The surface covered here is made mostly of loops, with a few strand residues, and mixes exposed hydrophobic side chains with polar and charged ones. It belongs to an SH3 domain-containing protein from Longimicrobium sp., and the binder is an antibody Fv. All structures and changes in binding come from computation on modelled interfaces, not from measurement.

Target sequence: MKVIAPRPLRDDGTPAPLFIATDTVNIRSGPNPGDRKVAGSPLPTGTVVHALAEQDGWTRLIVPGTLRGITGVTGWVNSIFLRPAPQLVSTTHAAQLTH

Starting binder: VH: QVQLTESGPGLVAPSQSLSITCTVSGFSLSDNLVHWVRQPPGKGLEWLVVILYNGNGFYNSALKSRLSISKDNSKSQVFLKMNSLQTDDTAMYYCARDSLAGYWGQGTTLTVSS VL: DIELTQSPATLSVTPGDSVSLSCRASQSIDNDLHWYQQKSHESPRLLIKYANQLVSGIPSRFSGSGSGTDFTLSINSVETEDFGMYFCQQNDPLSITFGGGTKLEIK

The two are predicted to dock like this:
Amino acid sequence: MKVIAPRPLRDDGTPAPLFIATDTVNIRSGPNPGDRKVAGSPLPTGTVVHALAEQDGWTRLIVPGTLRGITGVTGWVNSIFLRPAPQLVSTTHAAQLTH
Amino acid sequence: QVQLTESGPGLVAPSQSLSITCTVSGFSLSDNLVHWVRQPPGKGLEWLVVILYNGNGFYNSALKSRLSISKDNSKSQVFLKMNSLQTDDTAMYYCARDSLAGYWGQGTTLTVSS
Amino acid sequence: DIELTQSPATLSVTPGDSVSLSCRASQSIDNDLHWYQQKSHESPRLLIKYANQLVSGIPSRFSGSGSGTDFTLSINSVETEDFGMYFCQQNDPLSITFGGGTKLEIK
């Protein structure tokens, strides 16, 4: 059964913009370097993500589609490892193509 | 080719302000971040600030009250300002690119002396 | 603030020796610890990221280990080109810090 994922929203309800991971980077349960890594961590270089919120130099994100067989990978990444992505809308496909 | 080149005044009197420029080529400042790091003679590295693609800066907390960072994407330049200079601000000043600082400039020396 | 303490301050060795350099964080940073080399009159160079991931182009005689607060950079069979300064670094955006460095010098 194929499910079309809804467009992610930021915590303020606006569309969540796309970013690209600039390096392999841990995805954590909270916005601190000691917080537990979430299932699906780490985020590979070149992975496209939706930015949901920012806090103290950390970005909460969601990975479109699957990452290492896990759907809906979400968590906090150090914002220095993210840069803006092109304004393309193909969340599931974009995540797979960057790897 | 990725290149970063620092330029600054070389010699500044105490209590004055520093203004130094990082000129970049081979990448866009609208898509990339830049760090400033200093190194006093014979000593270790001290991180100062990072400016993100969107112009937001995150500063060394001990120096934040004296530091200001900005950039001009169209000129490929990043600007660091530091106020109230003292002799212990004498150092080599580097700019660096990438999340883990994989590309560094050659550095520019600042001497703070009467 | 996260402080990084490197030890020893200086290591004097003969080429061919194997060495270990220590970095201790003031609080847990999991594996968010990176190592740089700086040779005399050069800019720093990234060697190891995330405690143990060797950067492409860095010789395999370099390795890293540790997590939490205690980290080690190891050089198996030091070569003459390896002499210089070594710094650890952590990258919490509100307190990016370097360790004080370890000087690796010829005995």
């Amino acid at each position: 059964m194929k499910v079309i994922a809804p467009r992610p929203l930021r915590d303020d309800g606006t569309p969540a913009p796309l970013f690209i991971a600039t390096d392999t980077v841990n995805i954590r349960s909270g916005p601190n370097p000691g917080d537990r890594k979430v299932a699906g961590s780490p985020l590979p270089t070149g992975t496209v993500v939706h930015a949901l919120a920012e806090q103290d130099g950390w970005t909460r994100l969601i990975v479109p589609g699957t990452l290492r067989g896990i759907t809906g990978v979400t968590g906090w990444v150090n914002s220095i490892f993210l840069r803006p992505a092109p304004q393309l809308v193909s969340t599931t496909h974009a995540a797979q193509l960057t790897h | 080719q990725v290149q970063l080149t620092e330029s600054g005044p070389g010699l500044v009197a105490p209590s004055q302000s520093l203004s130094i420029t990082c000129t970049v080529s081979g990448f866009s400042l609208s898509d990339n971040l830049v760090h400033w790091v200093r190194q006093p003679p014979g000593k270790g590295l001290e991180w100062l600030v990072v400016i993100l693609y969107n112009g937001n800066g995150f500063y060394n907390s001990a120096l934040k009250s004296r530091l200001s960072i900005s950039k001009d994407n169209s000129k490929s330049q990043v600007f660091l300002k530091m106020n109230s200079l003292q002799t212990d601000d004498t150092a080599m000043y580097y700019c660096a690119r990438d999340s883990l600082a994989g590309y560094w400039g050659q550095g520019t020396t600042l001497t703070v002396s009467s | 603030d996260i402080e990084l303490t490197q030890s020893p301050a200086t290591l004097s060795v003969t080429p061919g020796d194997s060495v270990s350099l220590s970095c201790r964080a003031s609080q847990s940073i999991d594996n968010d610890l990176h190592w740089y080399q700086q040779k005399s009159h050069e800019s720093p160079r990234l060697l190891i990221k995330y405690a143990n991931q060797l950067v492409s182009g860095i010789p395999s005689r370099f390795s890293g280990s540790g997590s939490g607060t205690d980290f080690t950079l190891s050089i198996n069979s030091v070569e003459t080109e390896d002499f210089g300064m070594y710094f650890c670094q952590q990258n919490d955006p509100l307190s990016i810090t370097f360790g004080g460095g370890t000087k690796l010098e010829i005995k």

Numbering is sequential along each chain. The prefixes H: and L: mark the binder's heavy and light chains, and target residues have none. Initially, the heavy chain lies against Phe19, Ile80, Phe81, Arg83 and Pro84, while the light chain shares Ile80 and Phe81 and reaches Asn26, Arg28, Pro33 and Lys37. Each variant is built on the running best and compared with it.

Swapping L:aspartate 92 to asparagine renders the binder far less sticky toward the target in the model. The CDR-L3 aspartate rests against Pro33, whereas the variant has no reliable pose. That contact does not explain why a neutral side chain of similar size fares so badly.

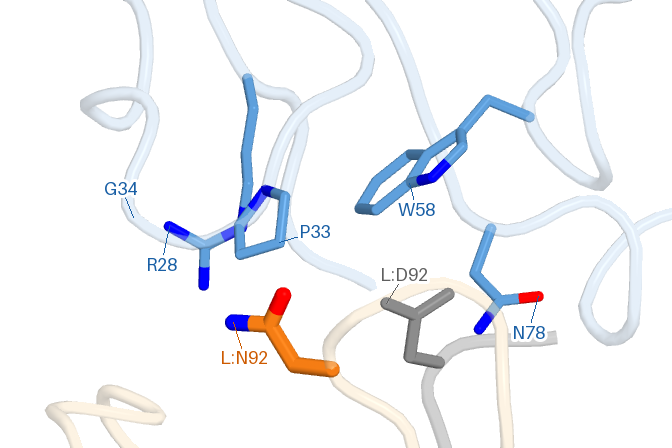
L:aspartate 92 to asparagine near Arg28, Pro33 and Trp58, with the old side chain gray, the new one orange and target residues blue. These views use one predicted model apiece and draw its polar contacts as dashes; the description keeps to bonds found in a majority of the models.

With H:asparagine 32 to tyrosine and H:tyrosine 53 to tryptophan, the predicted association seems to improve. In CDR-H1, H:Tyr32 meets Arg83, where the asparagine had no lasting contact. In CDR-H2, H:Trp53 retains Phe19, Arg83 and Pro84 and adds Leu82, although H:Ser99 loses its hydrogen bond to the Ile80 backbone. Broader aromatic surfaces plausibly suit this largely hydrophobic patch. Neither swap can be credited alone, and both enter the running best.

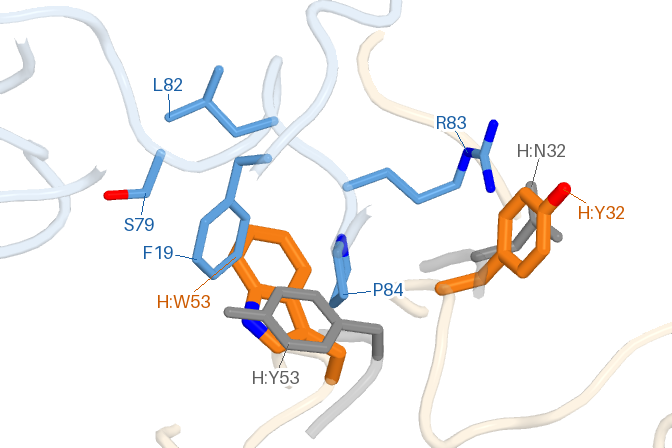
H:tyrosine 53 to tryptophan and H:asparagine 32 to tyrosine, with Phe19, Leu82, Arg83 and Pro84.

With H:leucine 100 to asparagine, the binder is expected to hold the target much less firmly. The CDR-H3 leucine lies against Phe81, and without it no dependable pose emerges. A short amide is probably a poor partner for the ring in this arrangement.

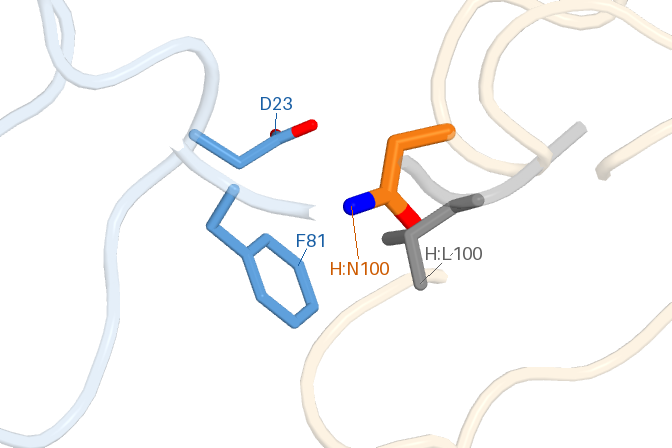
H:leucine 100 to asparagine, laid onto the earlier pose beside Asp23 and Phe81.

Where H:leucine 33 to tyrosine and L:aspartate 92 to leucine are made, predicted affinity falls steeply. The original residues touch Ile80 and Pro33 respectively, but the variant cannot be placed with confidence. Tyrosine may be too bulky beside Ile80, though this variant cannot separate the swaps.

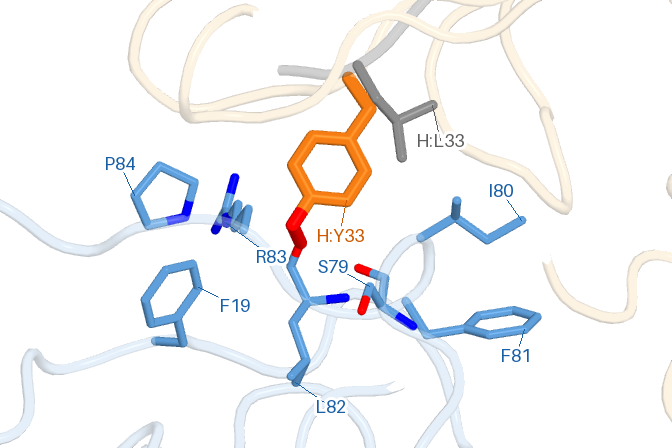
H:leucine 33 to tyrosine, with Phe19, Ile80, Phe81 and Leu82.

If we introduce L:aspartate 30 to asparagine, the prediction is looser binding. The CDR-L1 aspartate forms salt bridges with Arg28 and Lys37. Asparagine instead leans on Arg28 and hydrogen-bonds to the backbone of Pro33 and Gly34, which apparently does not repay the lost charge pairing.

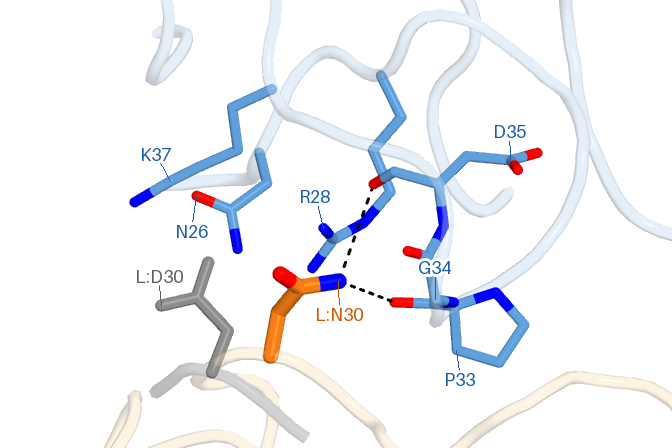
L:aspartate 30 to asparagine, with Arg28, Pro33, Gly34 and Lys37.

Together, H:asparagine 56 to lysine, L:glutamine 53 to threonine and L:aspartate 92 to tyrosine render the modelled binder less sticky. The first two positions, in CDR-H2 and CDR-L2, make no persistent contact before or after. L:Tyr92 keeps Pro33 and adds Trp58, and H:Ser99 regains its bond to Ile80. These added contacts leave the decline unexplained.

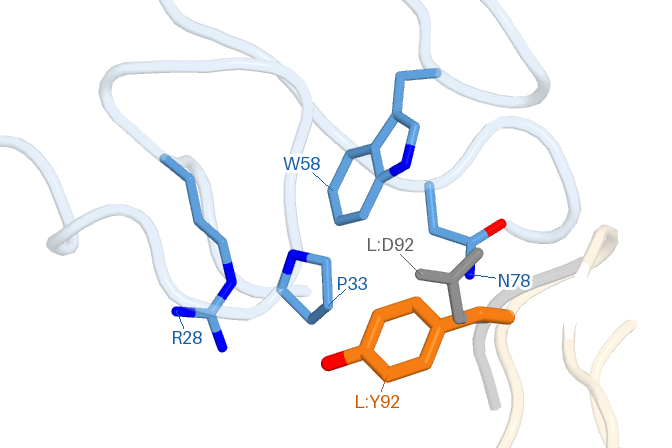
L:aspartate 92 to tyrosine, with Arg28, Pro33, Trp58 and Asn78.

With L:aspartate 32 to glutamate, the computed association appears to strengthen. Either acid at this CDR-L1 position hydrogen-bonds to Asn26 and pairs with Arg28, and the bond from H:Ser99 to Ile80 returns in this variant. The extra methylene may let the carboxylate reach the same partners with less strain. L:Glu32 joins the running best.

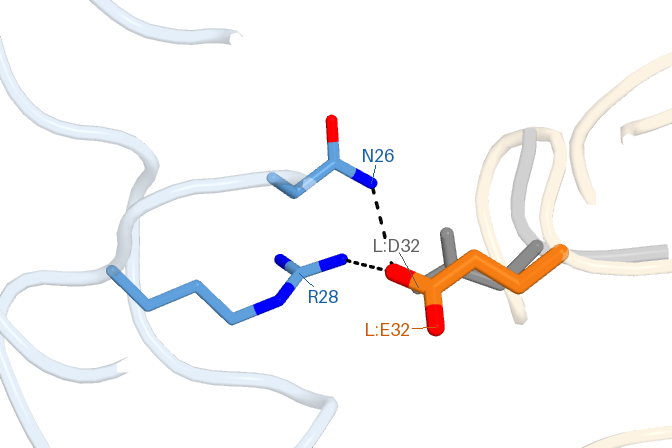
L:aspartate 32 to glutamate, with Asn26 and Arg28.

With H:phenylalanine 58 to tyrosine, L:aspartate 30 to glutamate and L:asparagine 31 to histidine, the binder is predicted to grip far less firmly. L:Glu30 pairs with Lys37 as well as Arg28, but L:His31 gives up the hydrogen bond to Asn26 and only grazes Lys37. In CDR-H2, H:Tyr58 keeps Gly57 and loses Asp56. Contacts elsewhere with Asp23, Ile80 and Phe81 also disappear, suggesting a wider disturbance that cannot be assigned to one swap.

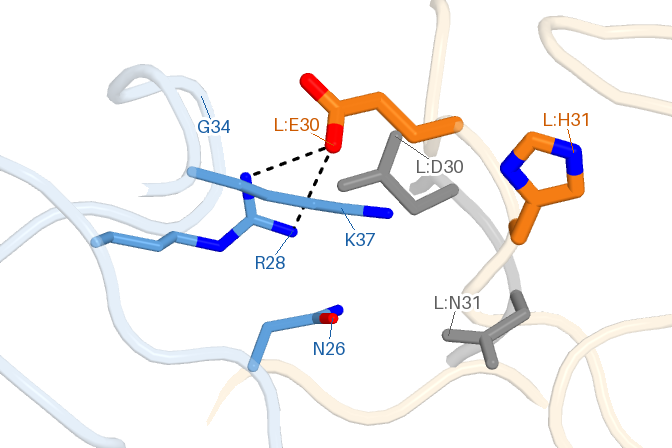
L:aspartate 30 to glutamate and L:asparagine 31 to histidine, with Asn26, Arg28 and Lys37.

Where H:phenylalanine 58 to serine and H:leucine 100 to methionine are made, computed affinity drops sharply, and no credible pose remains. Serine lacks the ring that covered Asp56 and Gly57, while methionine offers Phe81 a more flexible partner than branched leucine. Either could be responsible.

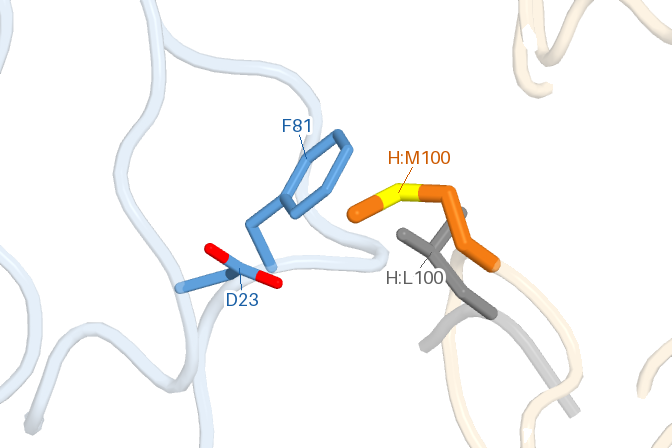
H:leucine 100 to methionine, with Asp23 and Phe81.

If we introduce L:asparagine 91 to aspartate and L:isoleucine 96 to asparagine, both in CDR-L3, we see much looser predicted binding. L:Asp91 preserves the backbone hydrogen bond to Asn78 and the contact with Phe81. L:Asn96 loses the isoleucine's faint touch on Ile80, and L:Pro93 leaves Trp58, although L:Asp30 gains a salt bridge with Lys37. Placing charge and polarity beside hydrophobic residues may be the cost.

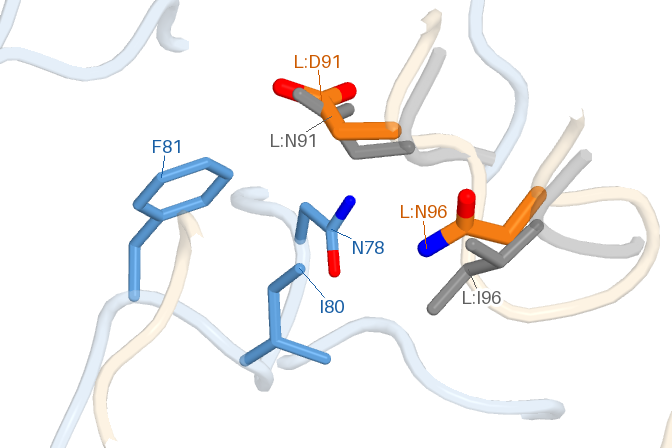
L:asparagine 91 to aspartate and L:isoleucine 96 to asparagine, with Asn78, Ile80 and Phe81.

In the model, H:leucine 100 to glutamine, L:proline 93 to aspartate and L:leucine 94 to valine leave the binder about as sticky as before. The pose, however, is different. H:Gln100 leaves Phe81 and skims Thr24, while L:Val94 takes up Phe81 in place of Asp56. L:Asp93 only brushes Pro33, Asn78 and Phe81, where proline sat against Gly57, Trp58 and Asn78. The tie therefore says little about tolerance in the original pose, and the running best stands.

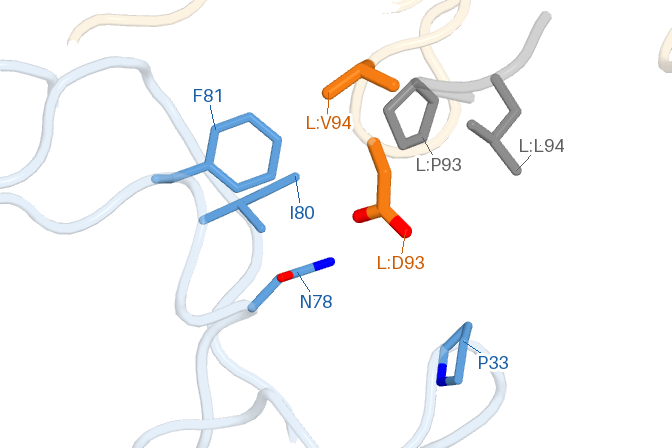
L:proline 93 to aspartate and L:leucine 94 to valine near Pro33, Asn78 and Phe81, with the old binder laid onto the new pose.

With H:serine 99 to glycine, L:alanine 51 to valine and L:glutamine 53 to threonine, the modelled association seems to improve. The CDR-H3 serine hydrogen-bonds to Thr22 and the Ile80 backbone and presses on Ile80 and Phe81, whereas glycine scarcely reaches the latter two. Neither CDR-L2 position engages the target before or after, and L:Tyr50 loses contact with Asp23 and Phe81. The contacts do not explain the gain, which might reflect altered loop conformations. All three swaps pass into the running best.

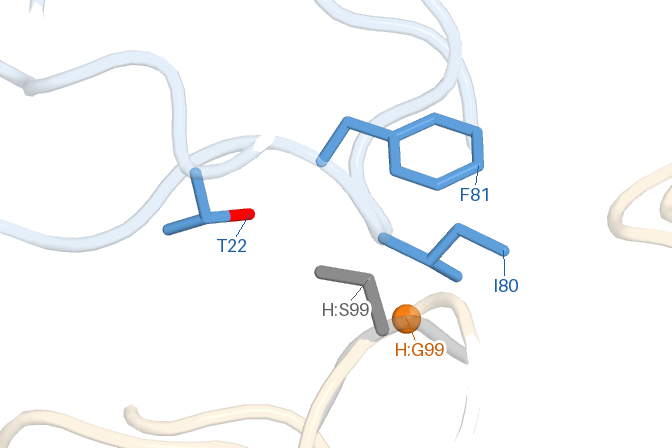
H:serine 99 to glycine, with Thr22, Ile80 and Phe81.

With H:leucine 33 to glycine, the binder is expected to hold the target far less firmly. Glycine loses the leucine's contact with Ile80. H:Asp98 now meets Ile80, H:Tyr32 meets Thr22 and L:Asp30 leans on Arg28, but these apparently cannot replace a well-fitted aliphatic side chain.

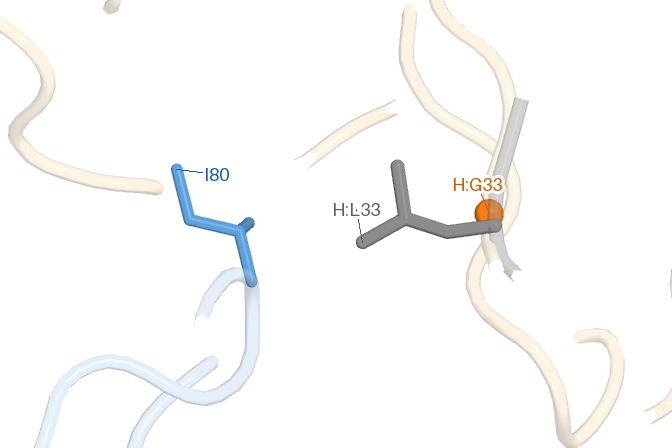
H:leucine 33 to glycine, with Ile80.

Where H:leucine 52 to tyrosine, H:tryptophan 53 to isoleucine and L:asparagine 91 to glutamine are made, predicted affinity plunges. The pose shifts toward the target's C-terminal stretch. H:Tyr52 meets Pro84, whereas leucine grazed Ser79 and Ile80, and H:Ile53 trades Phe19, Leu82 and Pro84 for Ala95. L:Gln91 abandons Asn78 and Phe81 for Gln87, Leu88 and Val89. Despite new hydrogen bonds to the backbone, this stretch seems a poor substitute for the original site.

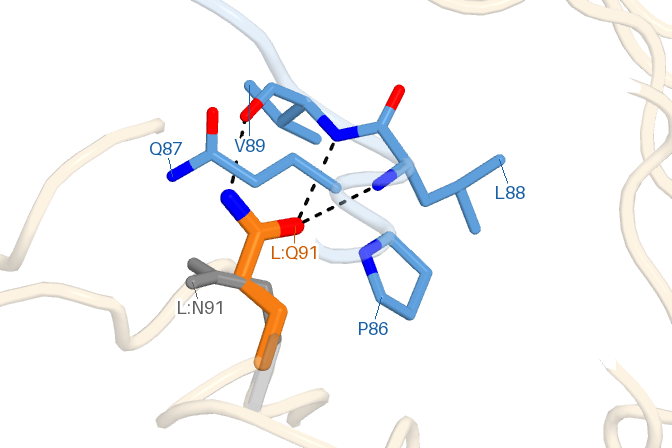
L:asparagine 91 to glutamine near Gln87, Leu88 and Val89, with the old binder laid onto the new pose.

If we introduce H:leucine 33 to glycine, L:glutamate 32 to aspartate and L:isoleucine 96 to glutamine, much looser binding is predicted. L:Asp32 keeps Asn26 and Arg28, and L:Gln96 grazes Ile80 as isoleucine did. H:Gly33 again loses Ile80, the pose shifts, and L:Lys49 no longer rests against Asp23. The glycine, costly on its own, could account for much of the loss.

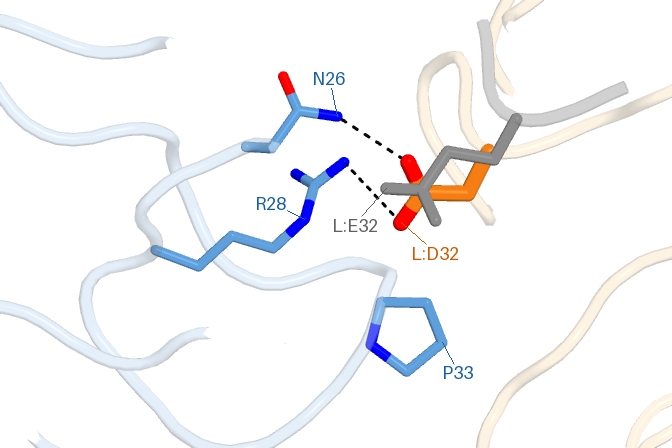
L:glutamate 32 to aspartate, with Asn26, Arg28 and Pro33.

Swapping H:glycine 57 to alanine and L:aspartate 92 to leucine renders the modelled binder neither appreciably more nor less sticky, so the running best stays. Neither residue at the CDR-H2 position engages the target, and L:Leu92 lies against Pro33 as aspartate did. Charge thus seems dispensable here, leaving the asparagine result unexplained and casting suspicion on H:Tyr33 in the earlier pairing with this leucine.

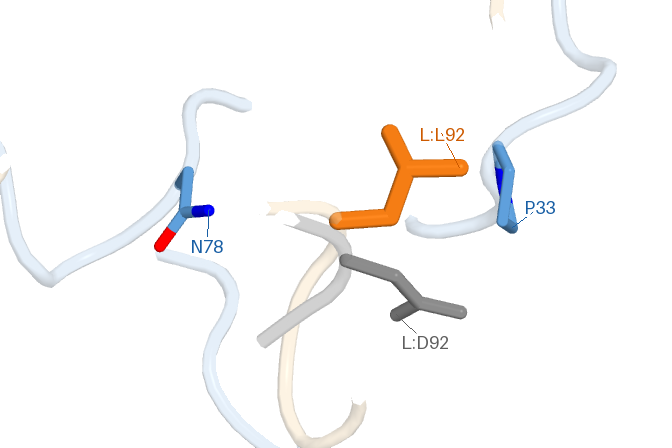
L:aspartate 92 to leucine, with Pro33 and Asn78.

The overall best carries H:Tyr32, H:Trp53, H:Gly99, L:Glu32, L:Val51 and L:Thr53. It is predicted to bind far better than the starting design, with moderate confidence in its interface.

Final binder: VH: QVQLTESGPGLVAPSQSLSITCTVSGFSLSDYLVHWVRQPPGKGLEWLVVILWNGNGFYNSALKSRLSISKDNSKSQVFLKMNSLQTDDTAMYYCARDGLAGYWGQGTTLTVSS VL: DIELTQSPATLSVTPGDSVSLSCRASQSIDNELHWYQQKSHESPRLLIKYVNTLVSGIPSRFSGSGSGTDFTLSINSVETEDFGMYFCQQNDPLSITFGGGTKLEIK

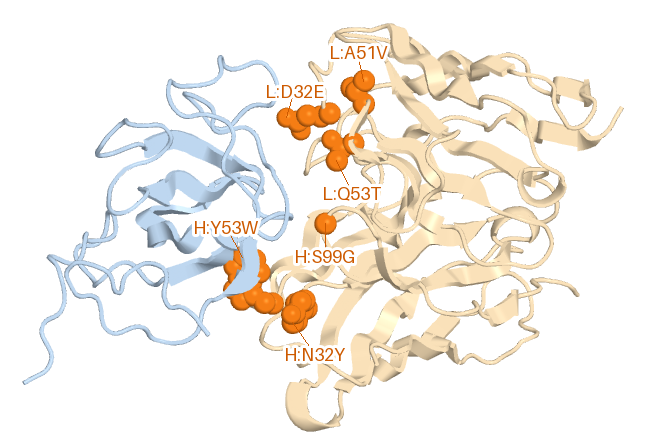
The whole final complex, with the target pale blue, the binder pale orange and side chains that differ from the start as orange spheres.

For this target, the predictions favor leucines at H:33 and H:100 against Ile80 and Phe81, flanked by aromatics: H:Trp53 over Phe19, Leu82 and Pro84, H:Tyr32 on Arg83, and H:Phe58 over Asp56 and Gly57. On the polar side, they favor L:Asp30 facing Arg28 and Lys37, and the longer acid L:Glu32 reaching Asn26 and Arg28. The best design also retains L:Asn31 at Asn26, L:Lys49 at Asp23, L:Tyr50 at Thr24, L:Asn91 at Asn78 and Phe81, and L:Pro93 at Trp58, although none is tested alone. The predictions argue against stripping the side chain from H:33, placing asparagine at H:100, L:30 or L:92 and, less certainly, enlarging H:33 or making L:96 polar.